# Side-chain swaps in a nanobody against a WYL domain-containing protein

Target, a WYL domain-containing protein from Acidithiobacillus ferriphilus: RTNLRFAVQGSPITLRVQAKLQIAHLLEERPIGAHQAIEARGRTWVTFRADVEDSEALRWWILSFGTGLKVLGPADLVKSLRETTAAMAKYYARRARETQPNMPAPKADIS

Starting nanobody, numbered sequentially like the target: QVQLQESGGGLVQAGGSLRLSCAASGSVSDLAVWTWYRQAPGKQREWVATMFDEDDIDYASSVEGRFTLSRDNAKNTVYLQMNSLKPEDTAVYYCNLLQYTGSYWGQGTQVTVSS

Here is the predicted structure of the unmutated complex.
Amino acid sequence: RTNLRFAVQGSPITLRVQAKLQIAHLLEERPIGAHQAIEARGRTWVTFRADVEDSEALRWWILSFGTGLKVLGPADLVKSLRETTAAMAKYYARRARETQPNMPAPKADIS
Amino acid sequence: QVQLQESGGGLVQAGGSLRLSCAASGSVSDLAVWTWYRQAPGKQREWVATMFDEDDIDYASSVEGRFTLSRDNAKNTVYLQMNSLKPEDTAVYYCNLLQYTGSYWGQGTQVTVSS
């Protein structure tokens, strides 16, 4: 049975992530997966690699960090996260959806 | 599968400027992390700057305010603009690219700052 943080189903992958310092500290204490290593380090971010199982639980775990964790690869995981976060952004995007016939359409303000 | 080519090094007087370039050949992810390091003779390699994203660039305190990292996505190239150079900046400068396929290094370019 899958654990949302440590699902063991799916194909093995090498996960590469960029973590803000608060999250990086957590990941050093509780590693993401096997063979975890730091691959780049700055003042505000640390980049990790780790071997993990690719699963839906992994995607949920990644998303739980919000903007504090950025996935660099693998490419198909990045694609999945792009699609999910784009859909989520639509829930919160401020849009002028007017039924008024004479109102000019405002410029879309999605960034 | 990615090769990095540094250029732009040379000899410059203290107070002068240089711009280093690191051009990548091959497939470069739009999420790639670019880092500059430097190594002076007899010293350990020193981190200089990392571009995690175009608006998320981190600099070593020894170079902050003097060096600026930027990139040209059309050319798969990052630039390190080095102003107000000091003799202490003398080193071989190395470019690193980190992406989903791994970590790649250039061969380095020599920067020499005379007093």

All structures and binding effects here are computed, not measured, and may be mistaken.

## L31R

The binder's L31, in CDR1, rests against target K70, L72 and V78. Before L31R goes on an order sheet, is it expected to hurt binding?

Prediction: Yes, binding suffers, and no reliable pose emerges. A charged arginine probably suits the greasy L72 and V78 poorly, and K70 may repel it.

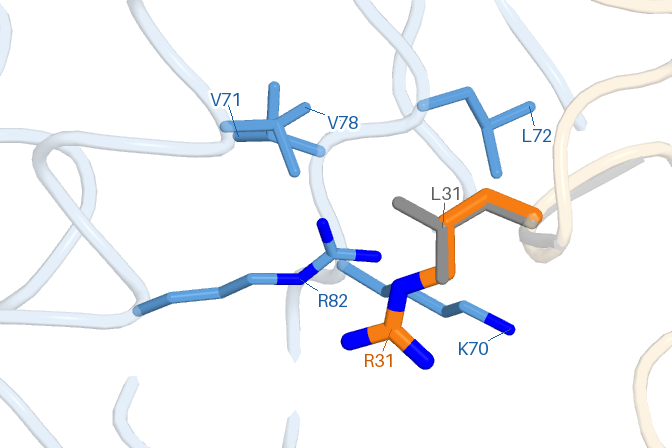
L31R overlaid on the earlier pose near target K70, L72 and V78, with the old side chain gray, the new one orange and target residues blue. These views use one predicted model apiece and draw its polar contacts as dashes; some don't hold up in repeat predictions, and the text doesn't count them.

## D58Y and L98M

Binder D58, in CDR2, touches the target's G42–T44 loop, with backbone hydrogen bonds and a salt bridge to R43. L98, in CDR3, meets target E39 and T47. Do D58Y and L98M compromise predicted binding relative to the starting design?

Prediction: Yes, they compromise it, and the variant's placement is uncertain. Tyrosine cannot form the salt bridge, but the flexible methionine could also be responsible.

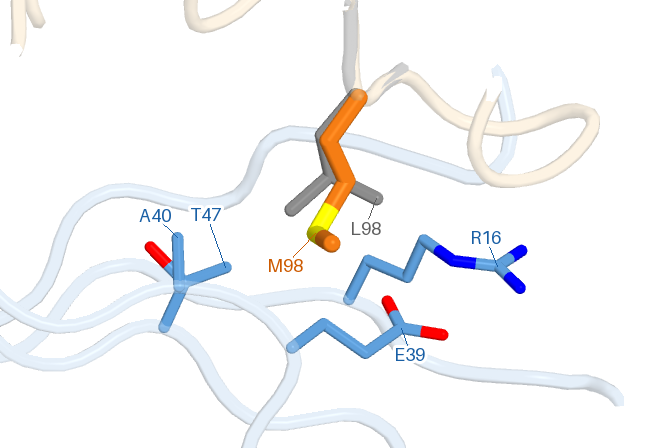
L98M overlaid on the earlier pose near target E39 and T47.

## L31N and G102I

Binder L31 contacts target K70, L72 and V78, while G102, in CDR3, only grazes target R16. True or false: with L31N and G102I, the binder is expected to bind less well.

Prediction: True, it binds less well, with no dependable pose. Asparagine may be too polar for its patch, or isoleucine may restrict the loop.

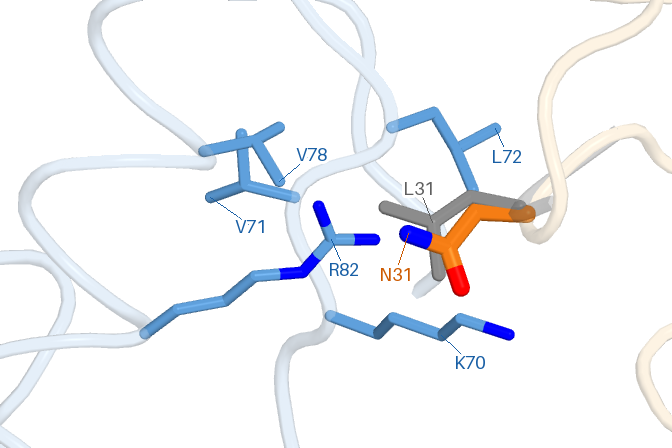
L31N overlaid on the earlier pose near target L72 and V78.

## L98T

Binder L98 lies against E39 and T47 on the target's strands. Should you worry about L98T?

Prediction: Yes, binding worsens, and the model cannot settle on a pose. The shorter, more polar threonine probably covers this surface less well.

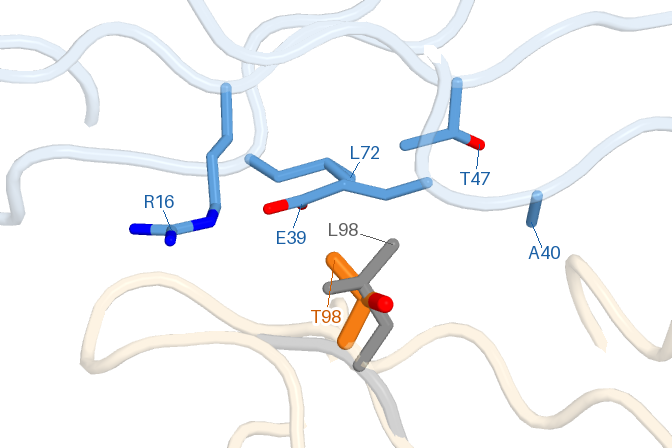
L98T with target E39, A40 and T47.

## L31Y

L31Y puts an aromatic ring where the binder's leucine meets target K70, L72 and V78. Would you expect it to hurt binding?

Prediction: Yes, binding suffers, with no convincing arrangement of the complex. With arginine also failing, the site seems to prefer a compact, nonpolar side chain.

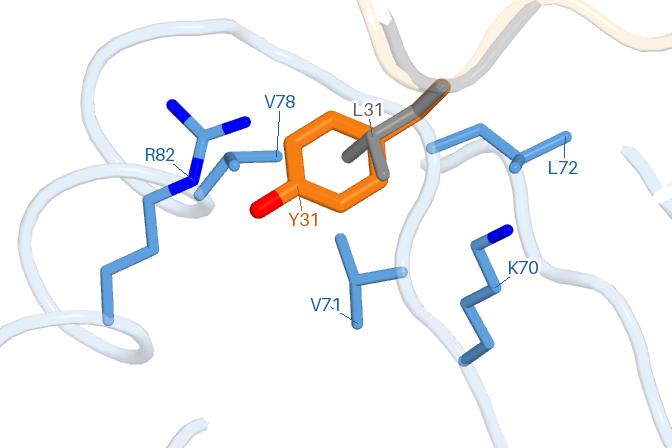
L31Y overlaid on the earlier pose near target K70, L72 and V78.

## L98G

L98G removes the binder side chain touching target E39 and T47. Does it compromise predicted binding?

Prediction: Yes, it does, and the pose is unreliable. Glycine likely leaves a gap and loosens CDR3. The starting design remains the best so far.

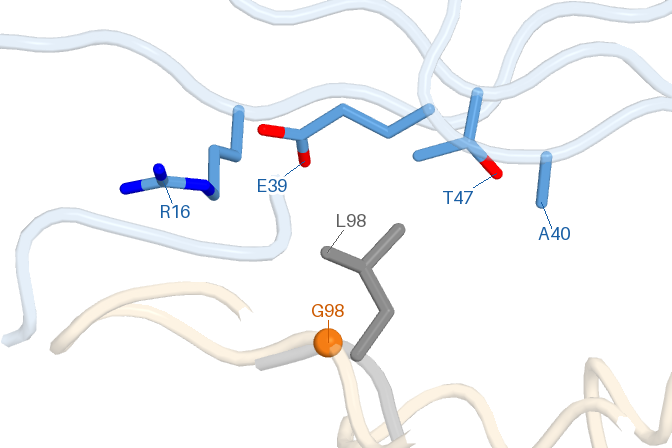
L98G with target E39, A40 and T47.

## T35Q

Binder T35, at the end of CDR1, makes no lasting contact with the target. True or false: T35Q weakens predicted binding.

Prediction: False; it binds better, and this variant becomes the best design so far. Q35 hydrogen-bonds to the backbone of target E39 and leans on A40, although binder F52 loses its backbone hydrogen bond to target K70. Glutamine's extra length apparently brings an amide within reach of the strand.

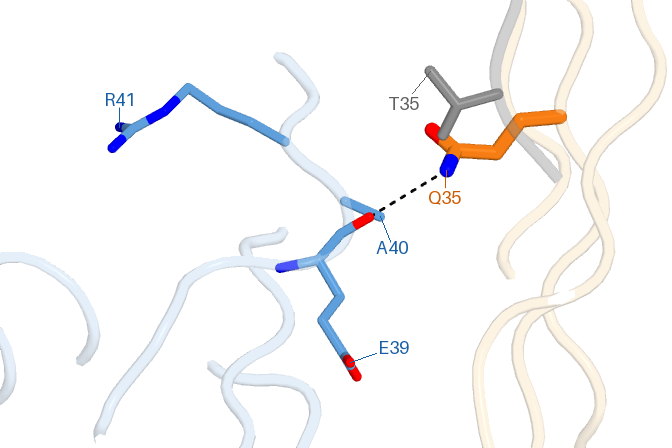
T35Q with target E39, A40 and R41.

## L98I

With Q35 in place, binder L98 still meets target E39 and T47. Is L98I cause for concern?

Prediction: No, it should enhance binding, and it is carried forward. I98 keeps the E39 contact but not T47, and binder Y100 gains contact with target P74. Isoleucine retains leucine's nonpolar bulk, and its earlier branch may position CDR3 better. Branching alone is unlikely to suffice, since threonine fared worse in the starting design.

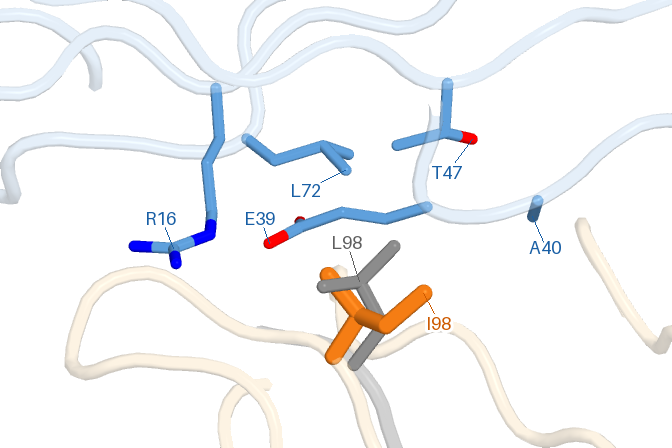
L98I with target E39, A40 and T47.

## F52Y

Binder F52, in CDR2, nestles among target Q18, A40, G42 and W45. F52Y adds just a hydroxyl. Before ordering it, would you expect binding to suffer?

Prediction: Yes, it suffers greatly. Y52 keeps Q18 and W45 and regains the backbone bond to K70, but leaves A40 and G42. Binder D58 gains a hydrogen bond to target T44 while losing G42, Q35 loses its bond to E39, and Y100 leaves P74. The hydroxyl probably does not fit, shifting the whole binder.

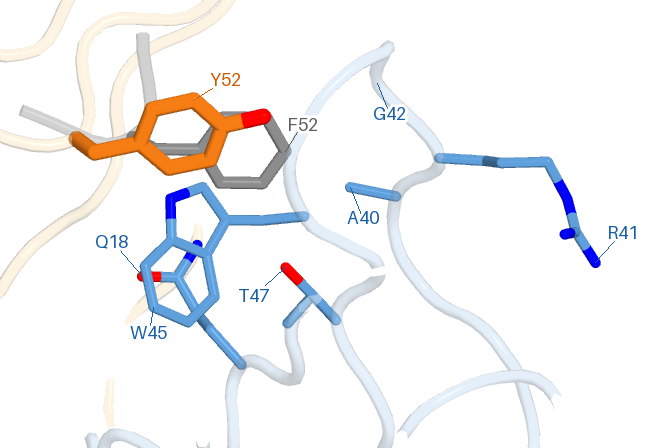
F52Y with target Q18, A40, G42 and W45.

## Y100V

Binder Y100, in CDR3, lies against target P74 and A75, where a loop enters a helix. Does Y100V compromise predicted binding relative to the best design so far?

Prediction: Yes, severely. V100 touches only target G73. Aromatic rings stack well against proline, and valine seems too short to replace that contact.

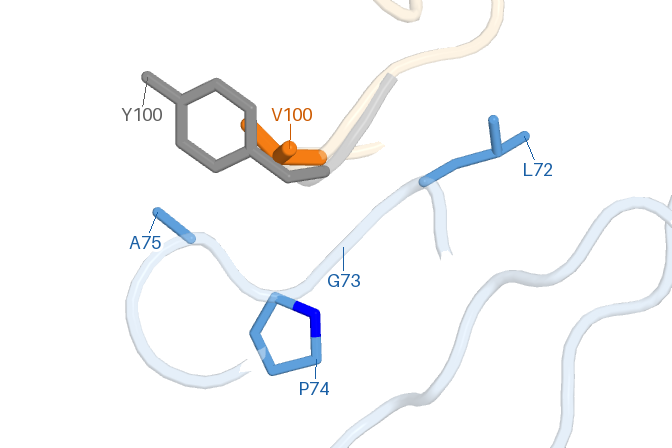
Y100V with target G73, P74 and A75.

## Y100F and G102L

Binder Y100 covers target P74 and A75, and G102 brushes target R16. True or false: with Y100F and G102L, predicted binding falls below that of the best design so far.

Prediction: True, it falls far below, and no trustworthy pose remains. Phenylalanine keeps the ring, so the missing hydroxyl or the bulk at 102 may be the cause. This variant cannot separate them.

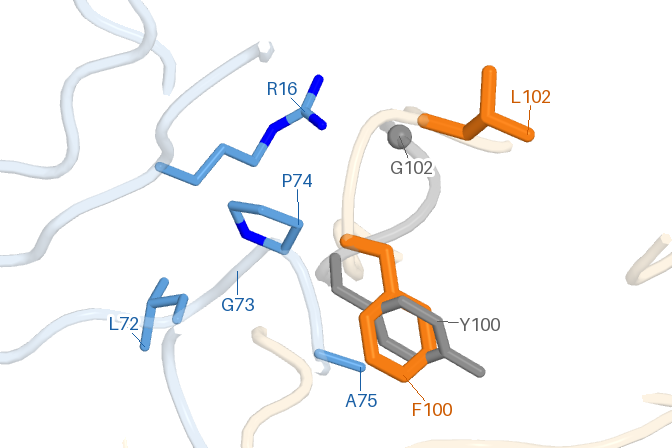
Y100F and G102L with target R16, P74 and A75.

## F52V and Y100R

The binder's F52 contacts target Q18, A40, G42 and W45, and its Y100 contacts P74 and A75. Should F52V with Y100R worry you?

Prediction: Yes, binding worsens sharply, and the binder has no clear placement. Losing both rings probably strips away much nonpolar contact, though each swap's share is unknown.

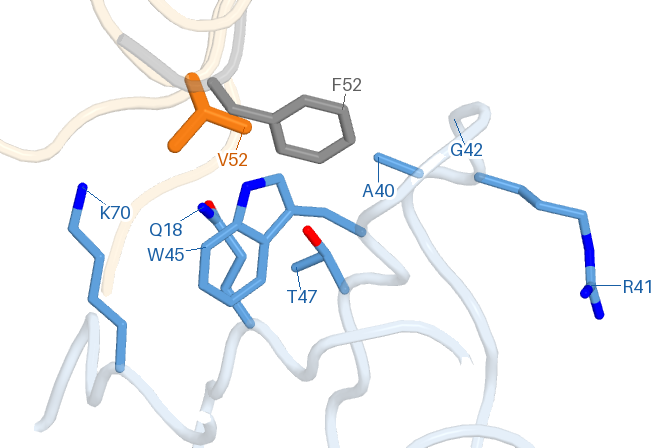
F52V overlaid on the earlier pose near target Q18, A40 and W45.

## L31N

In the best design so far, binder L31 touches target L72 and V78. Is L31N on its own expected to hurt binding?

Prediction: Yes, badly, leaving no credible pose. Asparagine is close to leucine in size, so its polarity is the likely problem beside these hydrophobic residues.

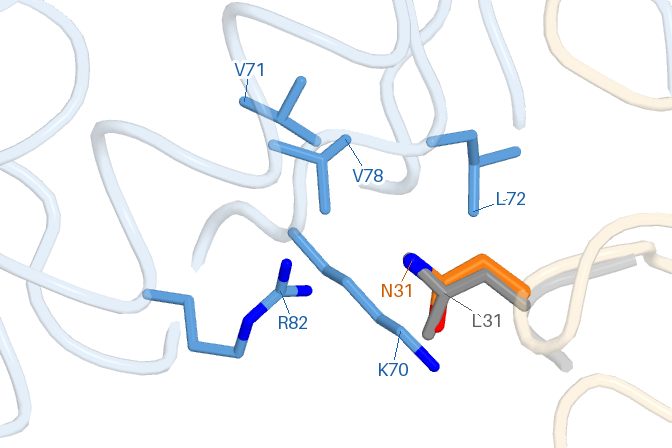
L31N with target K70, L72 and V78.

## S103N

Binder S103, in CDR3, makes only glancing contact with target R16 and E39. Does S103N compromise predicted binding?

Prediction: No, it is an improvement and joins the best design so far. N103 sits against E39 and hydrogen-bonds to it. The amide appears to span a distance that serine's hydroxyl cannot.

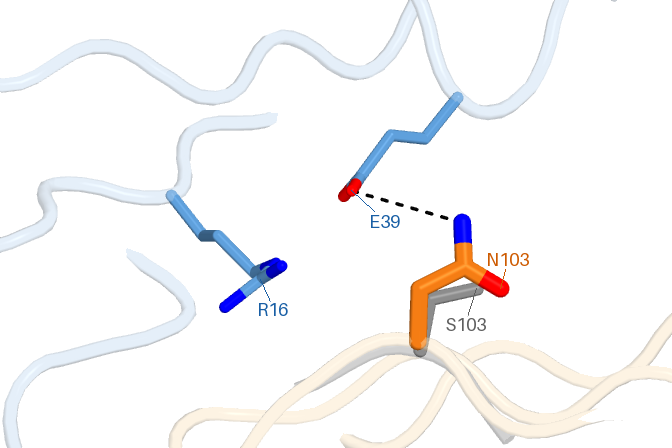
S103N with target R16 and E39.

## N103R

Binder N103 touches and hydrogen-bonds to the acidic target E39. True or false: N103R lowers predicted binding.

Prediction: True, and by a wide margin. R103 still touches E39, but bonds to its backbone and forms no salt bridge. Meanwhile, binder Q35 loses its own bond to that backbone. The long arginine may displace glutamine, so an opposite charge nearby is no guarantee of a gain.

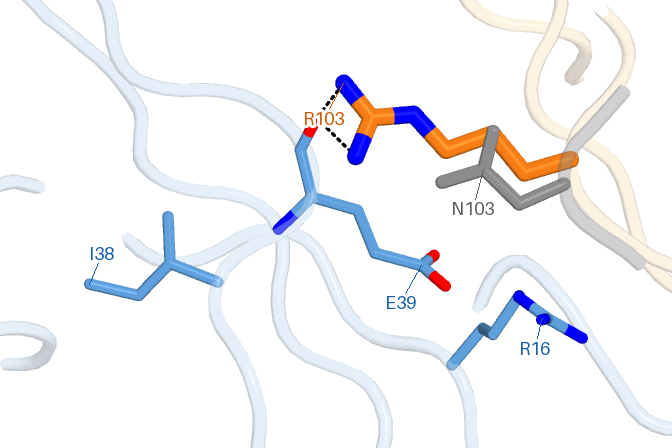
N103R with target R16, I38 and E39.

## A32V and T101S

Binder A32, in CDR1, has no persistent target contact, and T101, in CDR3, just skims target R16. Is there reason to fear A32V with T101S?

Prediction: No, the pair should enhance binding, and both swaps are kept. V32 stays clear of the target, and S101 still only skims R16. Binder D56 gains contact with target W45, while L31 loses L72. These contacts do not clearly explain the gain, and neither swap can be credited alone.

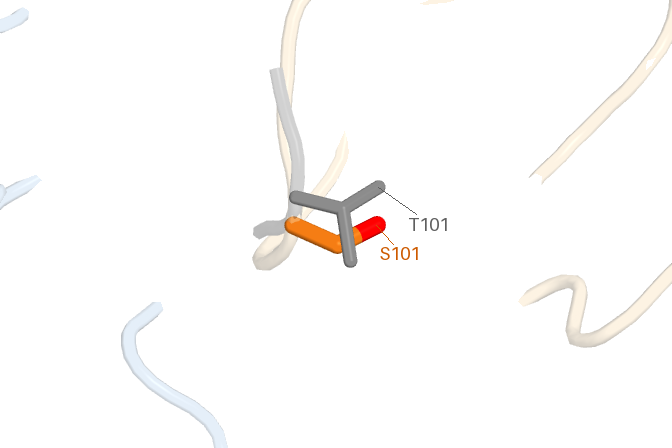
T101S, with no target residue close enough to be drawn.

## F52N and I98N

Binder F52 now contacts target Q18, A40, R41, G42 and W45, and I98 rests on E39. Before F52N and I98N are ordered together, are they expected to hurt binding?

Prediction: Yes, binding suffers. N52 hydrogen-bonds to Q18 and touches W45, but gives up A40 through G42. N98 bonds to E39, while binder N103 loses its bond there. Binder V33 and T50 pick up target W45, and L31 regains L72. The new contacts apparently do not repay the lost nonpolar bulk.

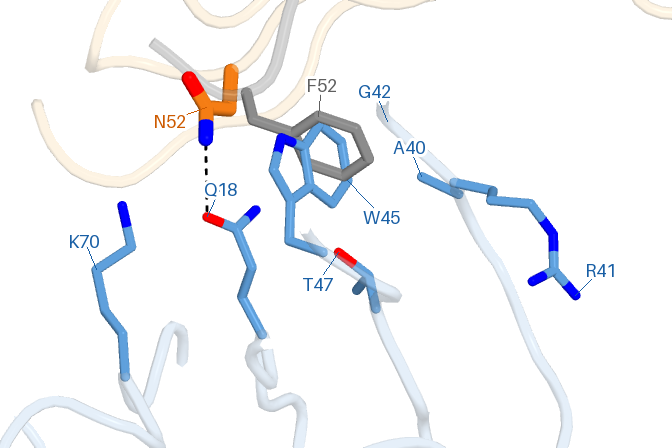
F52N with target Q18, A40, G42 and W45.

## Q35T and G102S

Binder Q35 bonds to the backbone of target E39 and touches A40, while G102 lies at the fringe of R16. Do Q35T and G102S compromise predicted binding relative to the best design so far?

Prediction: Yes, heavily, and the pose becomes uncertain. Reverting to threonine presumably forfeits the backbone bond, although serine at 102 may contribute too.

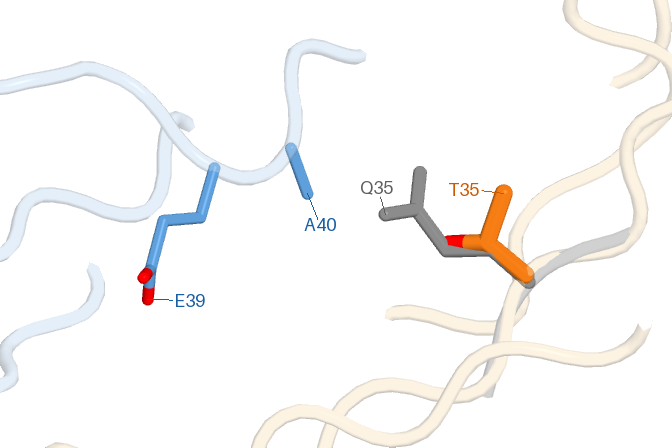
Q35T overlaid on the earlier pose near target E39 and A40.

## What the target wants from a binder

The best design overall carries A32V, T35Q, L98I, T101S and S103N. It is predicted to bind far better than the start, with a confidently modelled interface.

Its sequence: QVQLQESGGGLVQAGGSLRLSCAASGSVSDLVVWQWYRQAPGKQREWVATMFDEDDIDYASSVEGRFTLSRDNAKNTVYLQMNSLKPEDTAVYYCNLIQYSGNYWGQGTQVTVSS

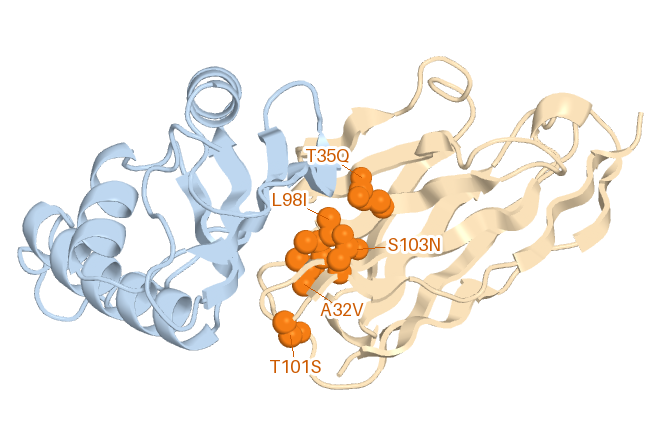
The final complex, with the target pale blue, the binder pale orange and the changed side chains as orange spheres.

Around target E39, the predictions favor neutral amides on either side of a nonpolar residue: binder Q35 for the backbone bond, N103 for another hydrogen bond, and I98 for close contact. They also favor phenylalanine at binder position 52 among target Q18, A40–G42 and W45, tyrosine at 100 against P74 and A75, and leucine at 31 beside V78.

Binder aspartates complete the modelled interface: D30 pairs with target R82, D56 bonds to W45, and D58 bonds to the R43 backbone. None is tested alone, so their importance is less certain.

The predictions argue against charged, polar or aromatic replacements at binder position 31, tyrosine at 52, threonine or glycine at 98, valine at 100 and arginine at 103. Keeping G102 is prudent, since every variant replacing it fares worse, though always alongside another swap.